# A three-helix minibinder against DNA-binding protein HU

The starting design is an 89-residue minibinder set against the bacterial DNA-binding protein HU.

Target sequence: MNKGELVDAIAKKAAEKGVTVNKKTADEVLSATLEVIIDTVASGDKVTLVGFGSFEARDRKAREGRNPKTGEKMEIPATKVPAFSAGKSFKEQVSPPSD

Starting design: SNRRKARIRVIAIFIVQIQVYIRYVRRKIRSGKLSPRKRRKAKNALEILQVLLEMLQDEFKKVGGTPEHMEAYEEEGEEVGEEIVAELQ

The predicted pose of the binder on its target:
């Protein structure tokens, strides 16, 4: 599935719920959704999409790393880093069967 | 601008993370250990991840992201992605 196919599927789902959205509008709303998520994470905030996952600025503690130019061990300072965490449904889909 | 630079960093790190996720899901599918139902759902998840990757790459270009930016953030993105994948296990 590519982006165009996803946009078509979104429009179809919306129509099943009684919402008519043409492909161009659905595409632009989807793109705007991603832009808002990016801006929210860039500001240090979190976006949670229930049933899908979350996008957040995670705190990372200082840790040992390697200087990419010299290969020497070094301390990597604490930072905020963008992180996407898949929701419970995704985790269950890729876990080995327990049943 | 500072805002554009922040957007470039966020997108680049997400791109790398999603690539880590894609590799993980592909490995699970190839393992042969998923039930037919879970295998089908994992393939659907993989398709969604691939579309998200495409959208992030398009946005990256729109905000002026370059291959040099991707190189700069590759290690950081892989570290975060591997941490998140470990949380799935």
């Amino acid at each position: 599935m590519n982006k165009g196919e996803l946009v078509d599927a979104i429009a179809k789902k919306a129509a099943e719920k009684g919402v008519t959205v043409n492909k161009k509008t659905a595409d632009e709303v989807l793109s705007a959704t991603l832009e808002v998520i990016i801006d929210t994470v860039a500001s240090g905030d979190k976006v949670t999409l229930v049933g899908f996952g979350s996008f957040e600025a995670r705190d990372r503690k200082a840790r040992e790393g390697r200087n990419p130019k010299t290969g020497e061990k070094m301390e990597i300072p604490a930072t905020k880093v963008p992180a996407f965490s898949a929701g419970k449904s995704f985790k269950e889909q890729v876990s080995p069967p327990s049943d | 601008s500072n805002r554009r630079k922040a957007r470039i960093r966020v997108i680049a790190i997400f791109i790398v993370q999603i690539q880590v996720y894609i590799r993980y899901v592909r490995r699970k599918i190839r393992s042969g250990k998923l039930s037919p139902r879970k295998r089908r759902k994992a393939k659907n998840a993989l398709e969604i991840l691939q579309v998200l990757l495409e959208m992030l790459q398009d946005e990256f270009k729109k905000v002026g992201g370059t291959p040099e930016h991707m190189e700069a953030y590759e290690e950081e993105g892989e570290e975060v992605g591997e941490e998140i994948v470990a949380e799935l296990q």

Binder helix 1 lies across target I38 and the strand residues P82, A83 and F84. Helix 2 runs from the target's C-terminal tail, past F90, to its N-terminal helices. Helix 3 presents glutamates to target R58, R60 and R63. Every structure and binding outcome here is computed, and nothing is measured.

## Helix 2 and the target's N-terminus

The first candidate is R3M/V51A. Binder R3 has no lasting contact, while V51 rests against target M1, N2 and L6. The predicted interaction between the target and this variant benefits. A51 keeps M1 and L6 and adds a backbone hydrogen bond with M1, while M3 stays off the interface. The smaller side chain may let the backbones approach, though neither mutation is tested alone. Both enter the running best.

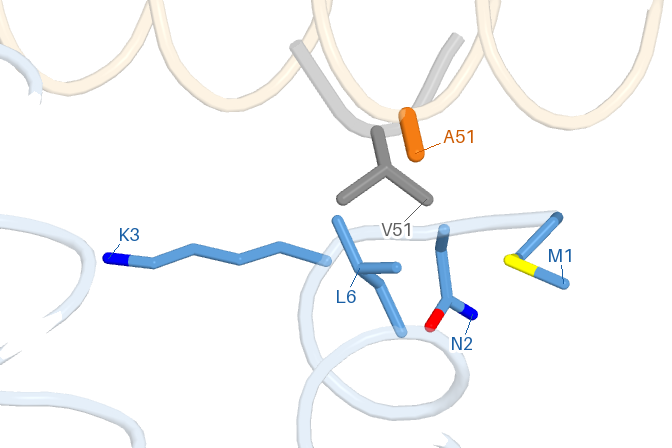
V51A beside target M1, N2, K3 and L6, with the old side chain gray, the new one orange and target residues blue. Here and below, any dashes link polar atoms that lie close in one sampled model; the discussion ignores those that don't recur across predictions.

Next comes Y21S/A51H/K62E/E76R. Y21 hydrogen-bonds to the backbone of target F84 and A86, A51 adjoins target M1, K62 pairs with target E35, and E76 touches target V81. Binding drops sharply, per the model, which finds no reliable placement for the binder. Crowding at 51 and charge repulsion at 62 are plausible causes, but there are no contacts to check.

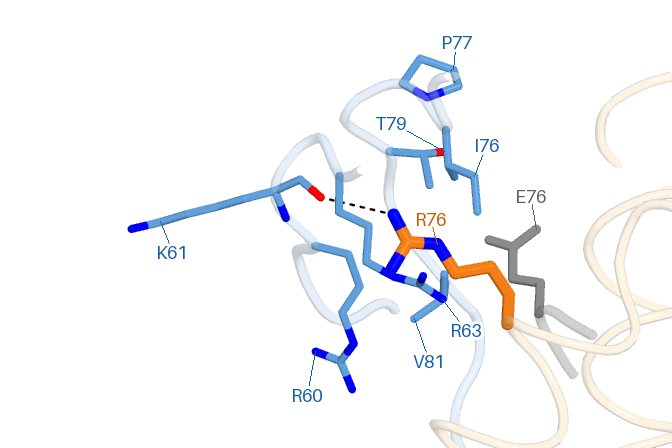
E76R with target R60, R63 and V81.

In R7K/I11V, both original residues lean on target I38, and R7 forms a salt bridge with target D39. The model expects binding to hold. K7 and V11 reproduce those contacts, suggesting that a positive charge and a small branched hydrophobe suffice. The running best stands.

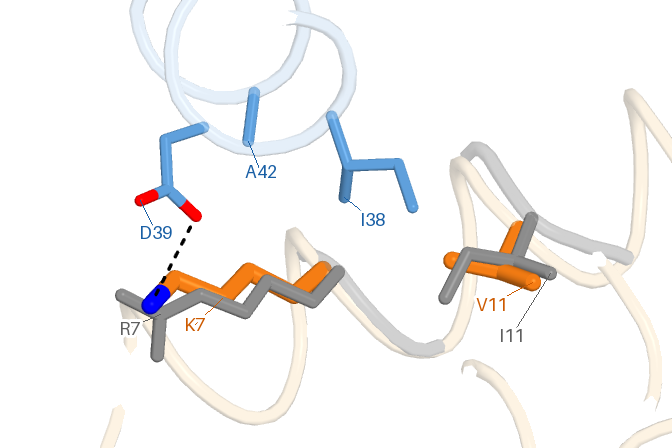
R7K and I11V with target I38, D39 and A42.

E54L/E71F replaces E54, which touches target N2 and hydrogen-bonds to the K3 backbone, and E71, which grazes target K69. This form is predicted to grip the target about as tightly. L54 trades the hydrogen bond for contact with target L6, F71 is unengaged, and A51 loses target M1. Added nonpolar contact may offset the losses. Neither mutation is kept.

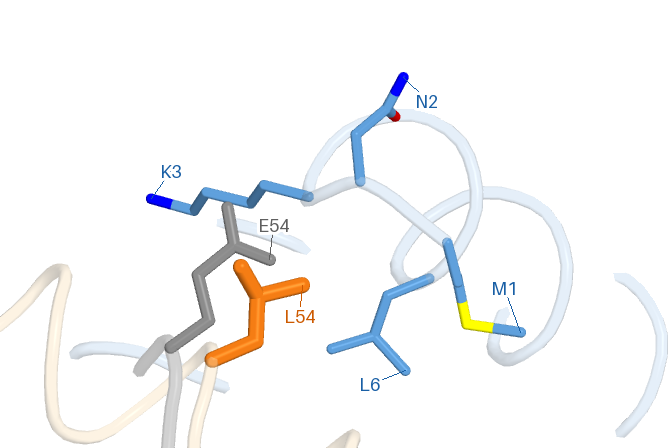
E54L with target M1, N2, K3 and L6.

## The target's strands and C-terminal tail

F14L/Y21M changes two aromatics. F14 sits among target V41, F55, P82, A83 and F84, and Y21 lies against F84 while bonding to the target backbone. The model suggests that affinity stays about where it was. L14 loses V41 and F84, and M21 keeps F84 without the hydrogen bonds. Binder I18 now reaches F84 too, so nonpolar coverage may be enough here. The running best is unchanged.

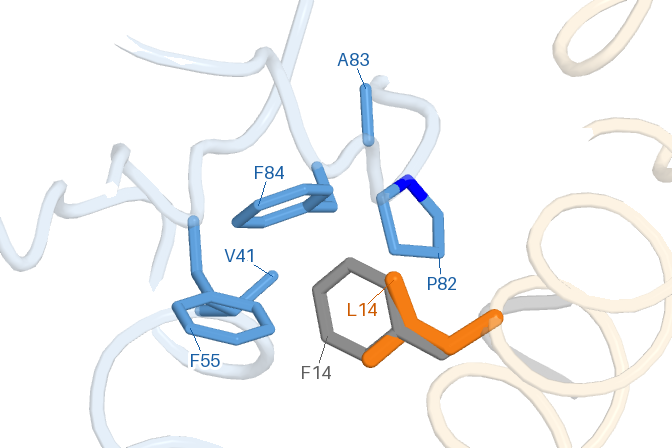
F14L with target V41, F55, P82, A83 and F84.

K28L/A42K/N44P/E75K alters lightly engaged residues: K28 brushes target V94 and S95, A42 and N44 target Q93, and E75 target R66. The modelled interaction suffers. L28 reaches target P96 and K42 bonds to the backbone of target E92, Q93 and S95, but binder Y21 and Y24 lose their hydrogen bonds. The long lysine may displace the tail, and proline may strain helix 2.

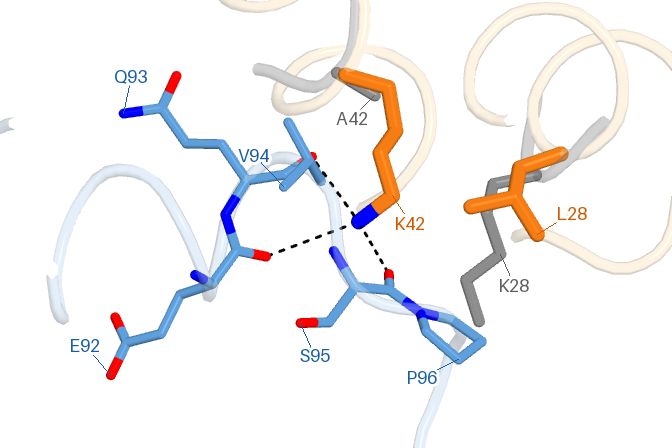
A42K and K28L with target E92, Q93, V94, S95 and P96.

V10A/Y21I/Y24F/M55F follows. V10 touches target I38, V41, A42 and P82, Y21 holds the target strand at F84, Y24 hydrogen-bonds to target S95, and M55 meets target K3, L30 and L34. Binding drops steeply, per the model. A10 gives up I38 and V41, and I21 and F24 disengage, although F55 adds target L6. Weaker anchoring along helix 1 is a likely cause. Unlike methionine, isoleucine at 21 fails to hold F84 in this combination.

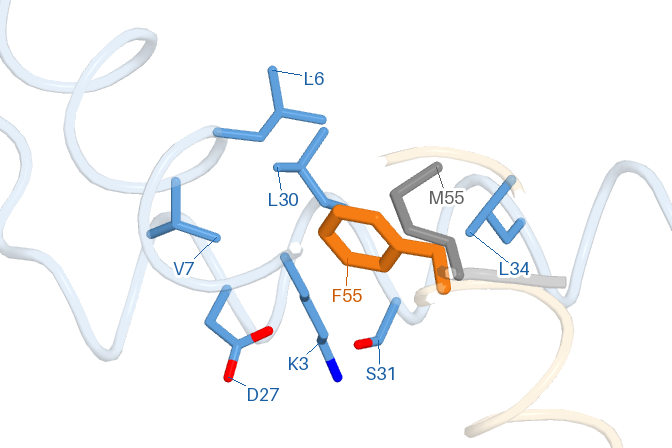
M55F with target K3, L6, L30 and L34.

In Y24N/E71A/E79V/V80L, Y24 starts out bonded to target S95, E71 near target K69, E79 paired with target R60 and R63, and V80 against R60 and V81. The model expects binding to fall. N24 only skims target V94, A71 and V79 are unengaged, and L80 keeps just V81. Asparagine may be too short to hold the tail, and helix 3 also sheds contacts.

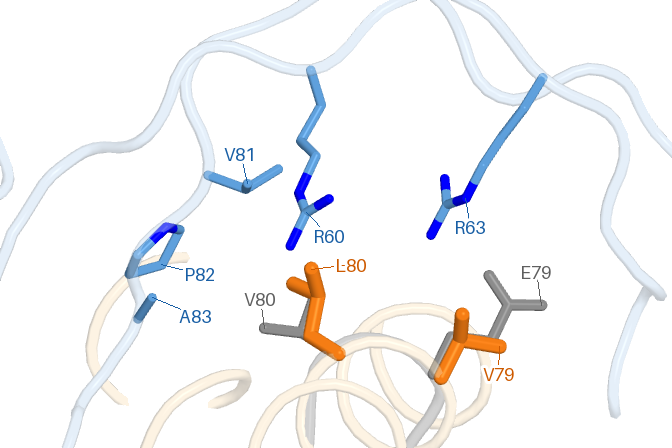
V80L and E79V with target R60, R63, V81, P82 and A83.

R9K/Y24K/K38Q/M55L replaces R9, bonded to the target K80 backbone; Y24 and K38, which hold target S95, P96, P97 and D99 between them; and M55, against target K3, L30 and L34. This form is predicted to grip the target far less tightly. K9 and Q38 make only glancing contact, K24 disengages, and L55 swaps L34 for target L6. Releasing strand and tail together probably contributes.

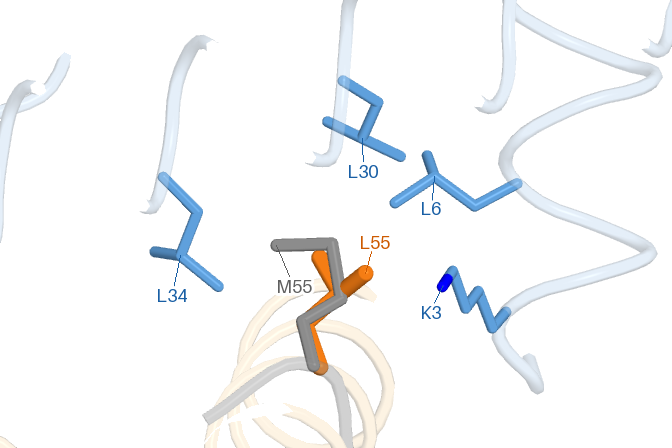
M55L with target K3, L6, L30 and L34.

Next is Q17K/A45W/E71D/L88I. Q17 hydrogen-bonds to the backbone of target P82 and F84, A45 faces target F90 and Q93, E71 grazes target K69, and L88 meets target K91, V94 and S95. The model suggests much lower affinity and cannot settle on a pose. Lysine lacks glutamine's ability to both donate and accept hydrogen bonds, and tryptophan may not fit at 45, but both explanations are conjecture.

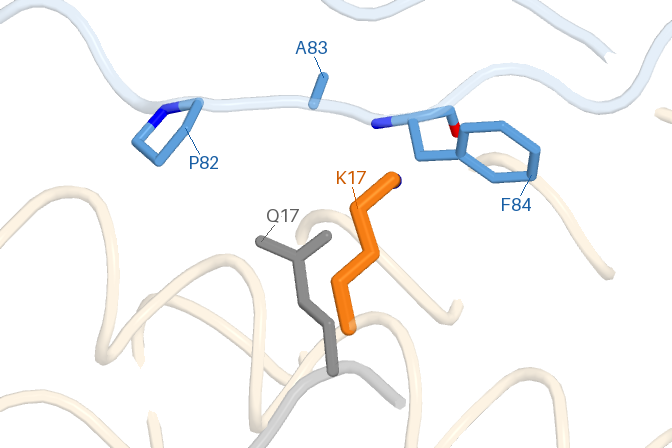
Q17K with target P82, A83 and F84.

## The faces of helices 2 and 3

M55I/E71Y/E75Q/E87S changes M55, against target K3, L30 and L34; the peripheral E71 and E75; and E87, which pairs with target R58 and bonds to target K91 through a backbone group. The predicted interaction suffers badly. I55 keeps the same partners, while Y71, Q75 and S87 have none, and binder Y24 loses its bond to target S95. Losing the R58 salt bridge may matter, as may isoleucine's stiffer shape.

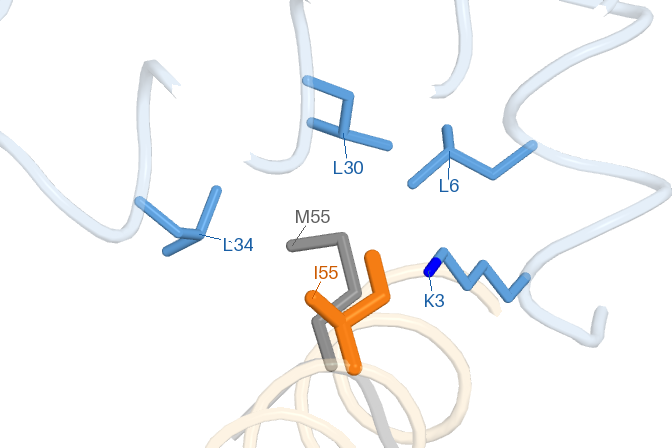
M55I with target K3, L6, L30 and L34.

In A6K/A45T/E54Q/I84A, A6 starts near target A42, A45 against target F90 and Q93, E54 against target N2 and K3, and I84 against target R58, A83 and F84. Binding drops, per the model. K6 stays marginal and T45 gains a hydrogen bond to Q93, but Q54 and A84 nearly let go, and binder Y24 leaves target S95. Alanine at 84 probably leaves the strand poorly covered.

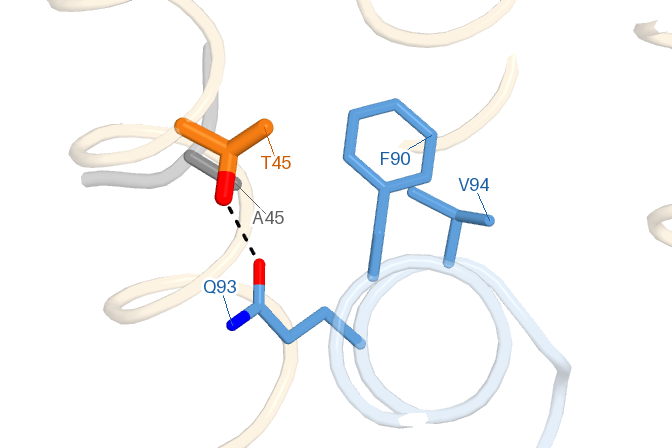
A45T with target F90, Q93 and V94.

L49Y/E54R/K62A/E75K replaces L49, against target F90; E54, bonded to target K3; K62, paired with target E35; and the peripheral E75. The model expects binding to fall a long way. Y49 adds target F84, R54 shifts from K3 to the target M1 backbone, A62 and K75 are unengaged, and binder Y24 again loses S95. Arginine may be unwelcome near K3, and tyrosine may crowd the aromatic patch.

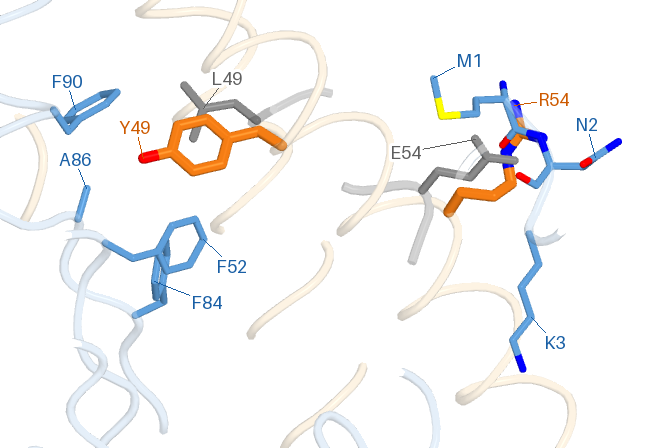
L49Y and E54R with target M1, N2, K3, F84 and F90.

I13M/K38N/D58E/E59Q comes next. I13 touches target V81 and P82, K38 holds target P96, P97 and D99, D58 just reaches target K3, and E59 sits close to the like-charged target E35. This form is predicted to grip the target more tightly. M13 keeps P82, and N38 keeps P96 and its backbone bond to P97. The longer E58 forms a salt bridge with K3, and Q59 hydrogen-bonds to E35. Better charge matching is the likely gain, though no mutation is isolated. All four join the running best.

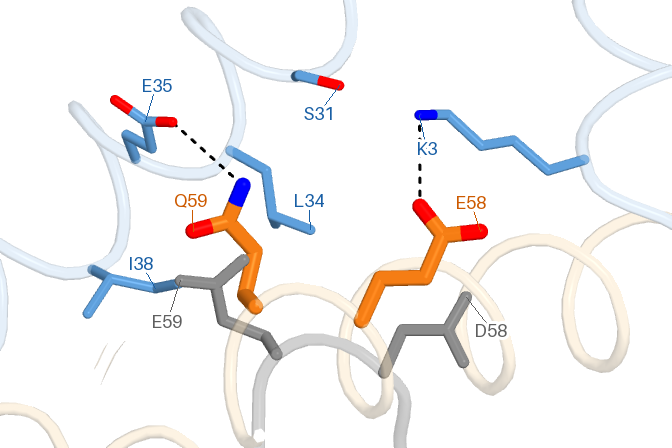
E59Q and D58E with target K3, S31, L34, E35 and I38.

In N38I/E75Y, N38 starts against target P96 and bonded to P97, while E75 grazes target P68. The model suggests that affinity ends up lower than before. Neither new residue holds the target, and binder S35 loses its hydrogen bond to target D99. The tail probably needs a hydrogen-bonding side chain at 38, though glutamine's earlier weak contact suggests geometry matters too.

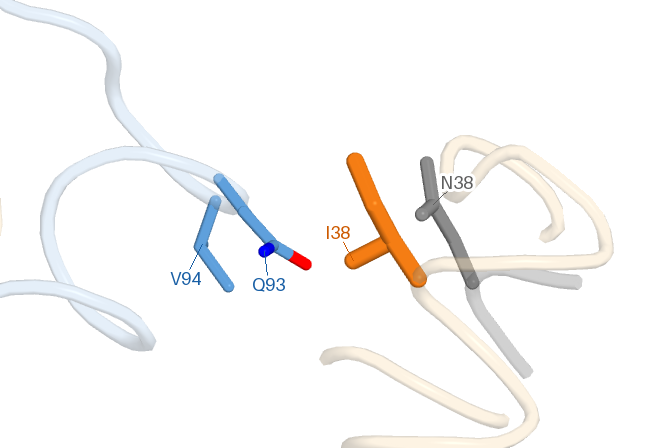
N38I with target Q93 and V94, the old binder laid onto the new pose.

K62Y/E79G replaces K62, paired with target E35, and E79, paired with target R60 and R63. The predicted interaction is essentially unaffected. Y62 disengages, G79 only brushes R60, and binder Q59 loses its bond to E35. These salt bridges appear dispensable, perhaps because they are exposed to water, so their loss alone is unlikely to explain earlier declines. Neither mutation is kept.

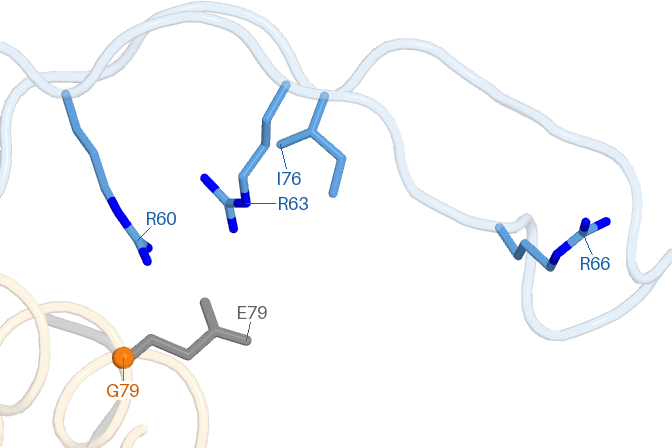
E79G with target R60, R63, R66 and I76.

## The whole interface

The best design carries R3M/I13M/K38N/V51A/D58E/E59Q. It has a confidently modelled interface and is predicted to bind far better than the start.

Final design: SNMRKARIRVIAMFIVQIQVYIRYVRRKIRSGKLSPRNRRKAKNALEILQALLEMLQEQFKKVGGTPEHMEAYEEEGEEVGEEIVAELQ

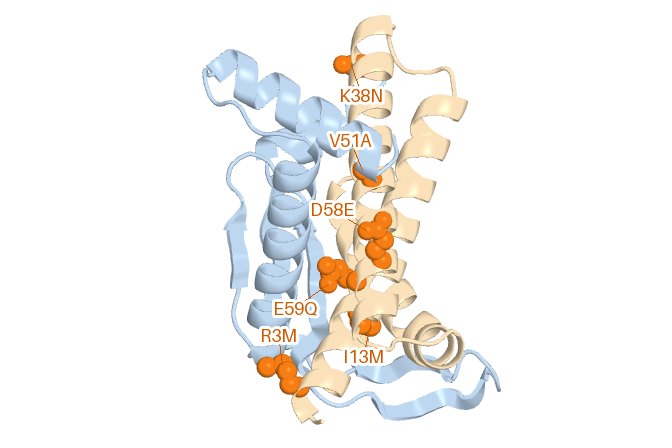
The final complex, with the target pale blue, the binder pale orange and side chains that differ from the start as orange spheres.

The predictions favor nonpolar side chains at binder 10, 11, 14 and 84, covering target I38, V41 and the P82 to F84 strand, with Q17 bonding to that strand's backbone. Tyrosine or methionine serves at 21. Toward the target's C-terminus, they favor Y24, N38, a small residue at 45 and L49. Toward its N-terminal helices, they favor A51, M55, an acid at 58 for target K3 and a neutral amide at 59 for target E35. E87 is worth keeping opposite target R58, while the charges at 62 and 79 look optional.

The predictions disfavor replacing Y24 or M55, adding bulk at 45, placing a positive charge at 54, and loosening the target's tail. These warnings all come from combined mutations, so each single position's share remains uncertain.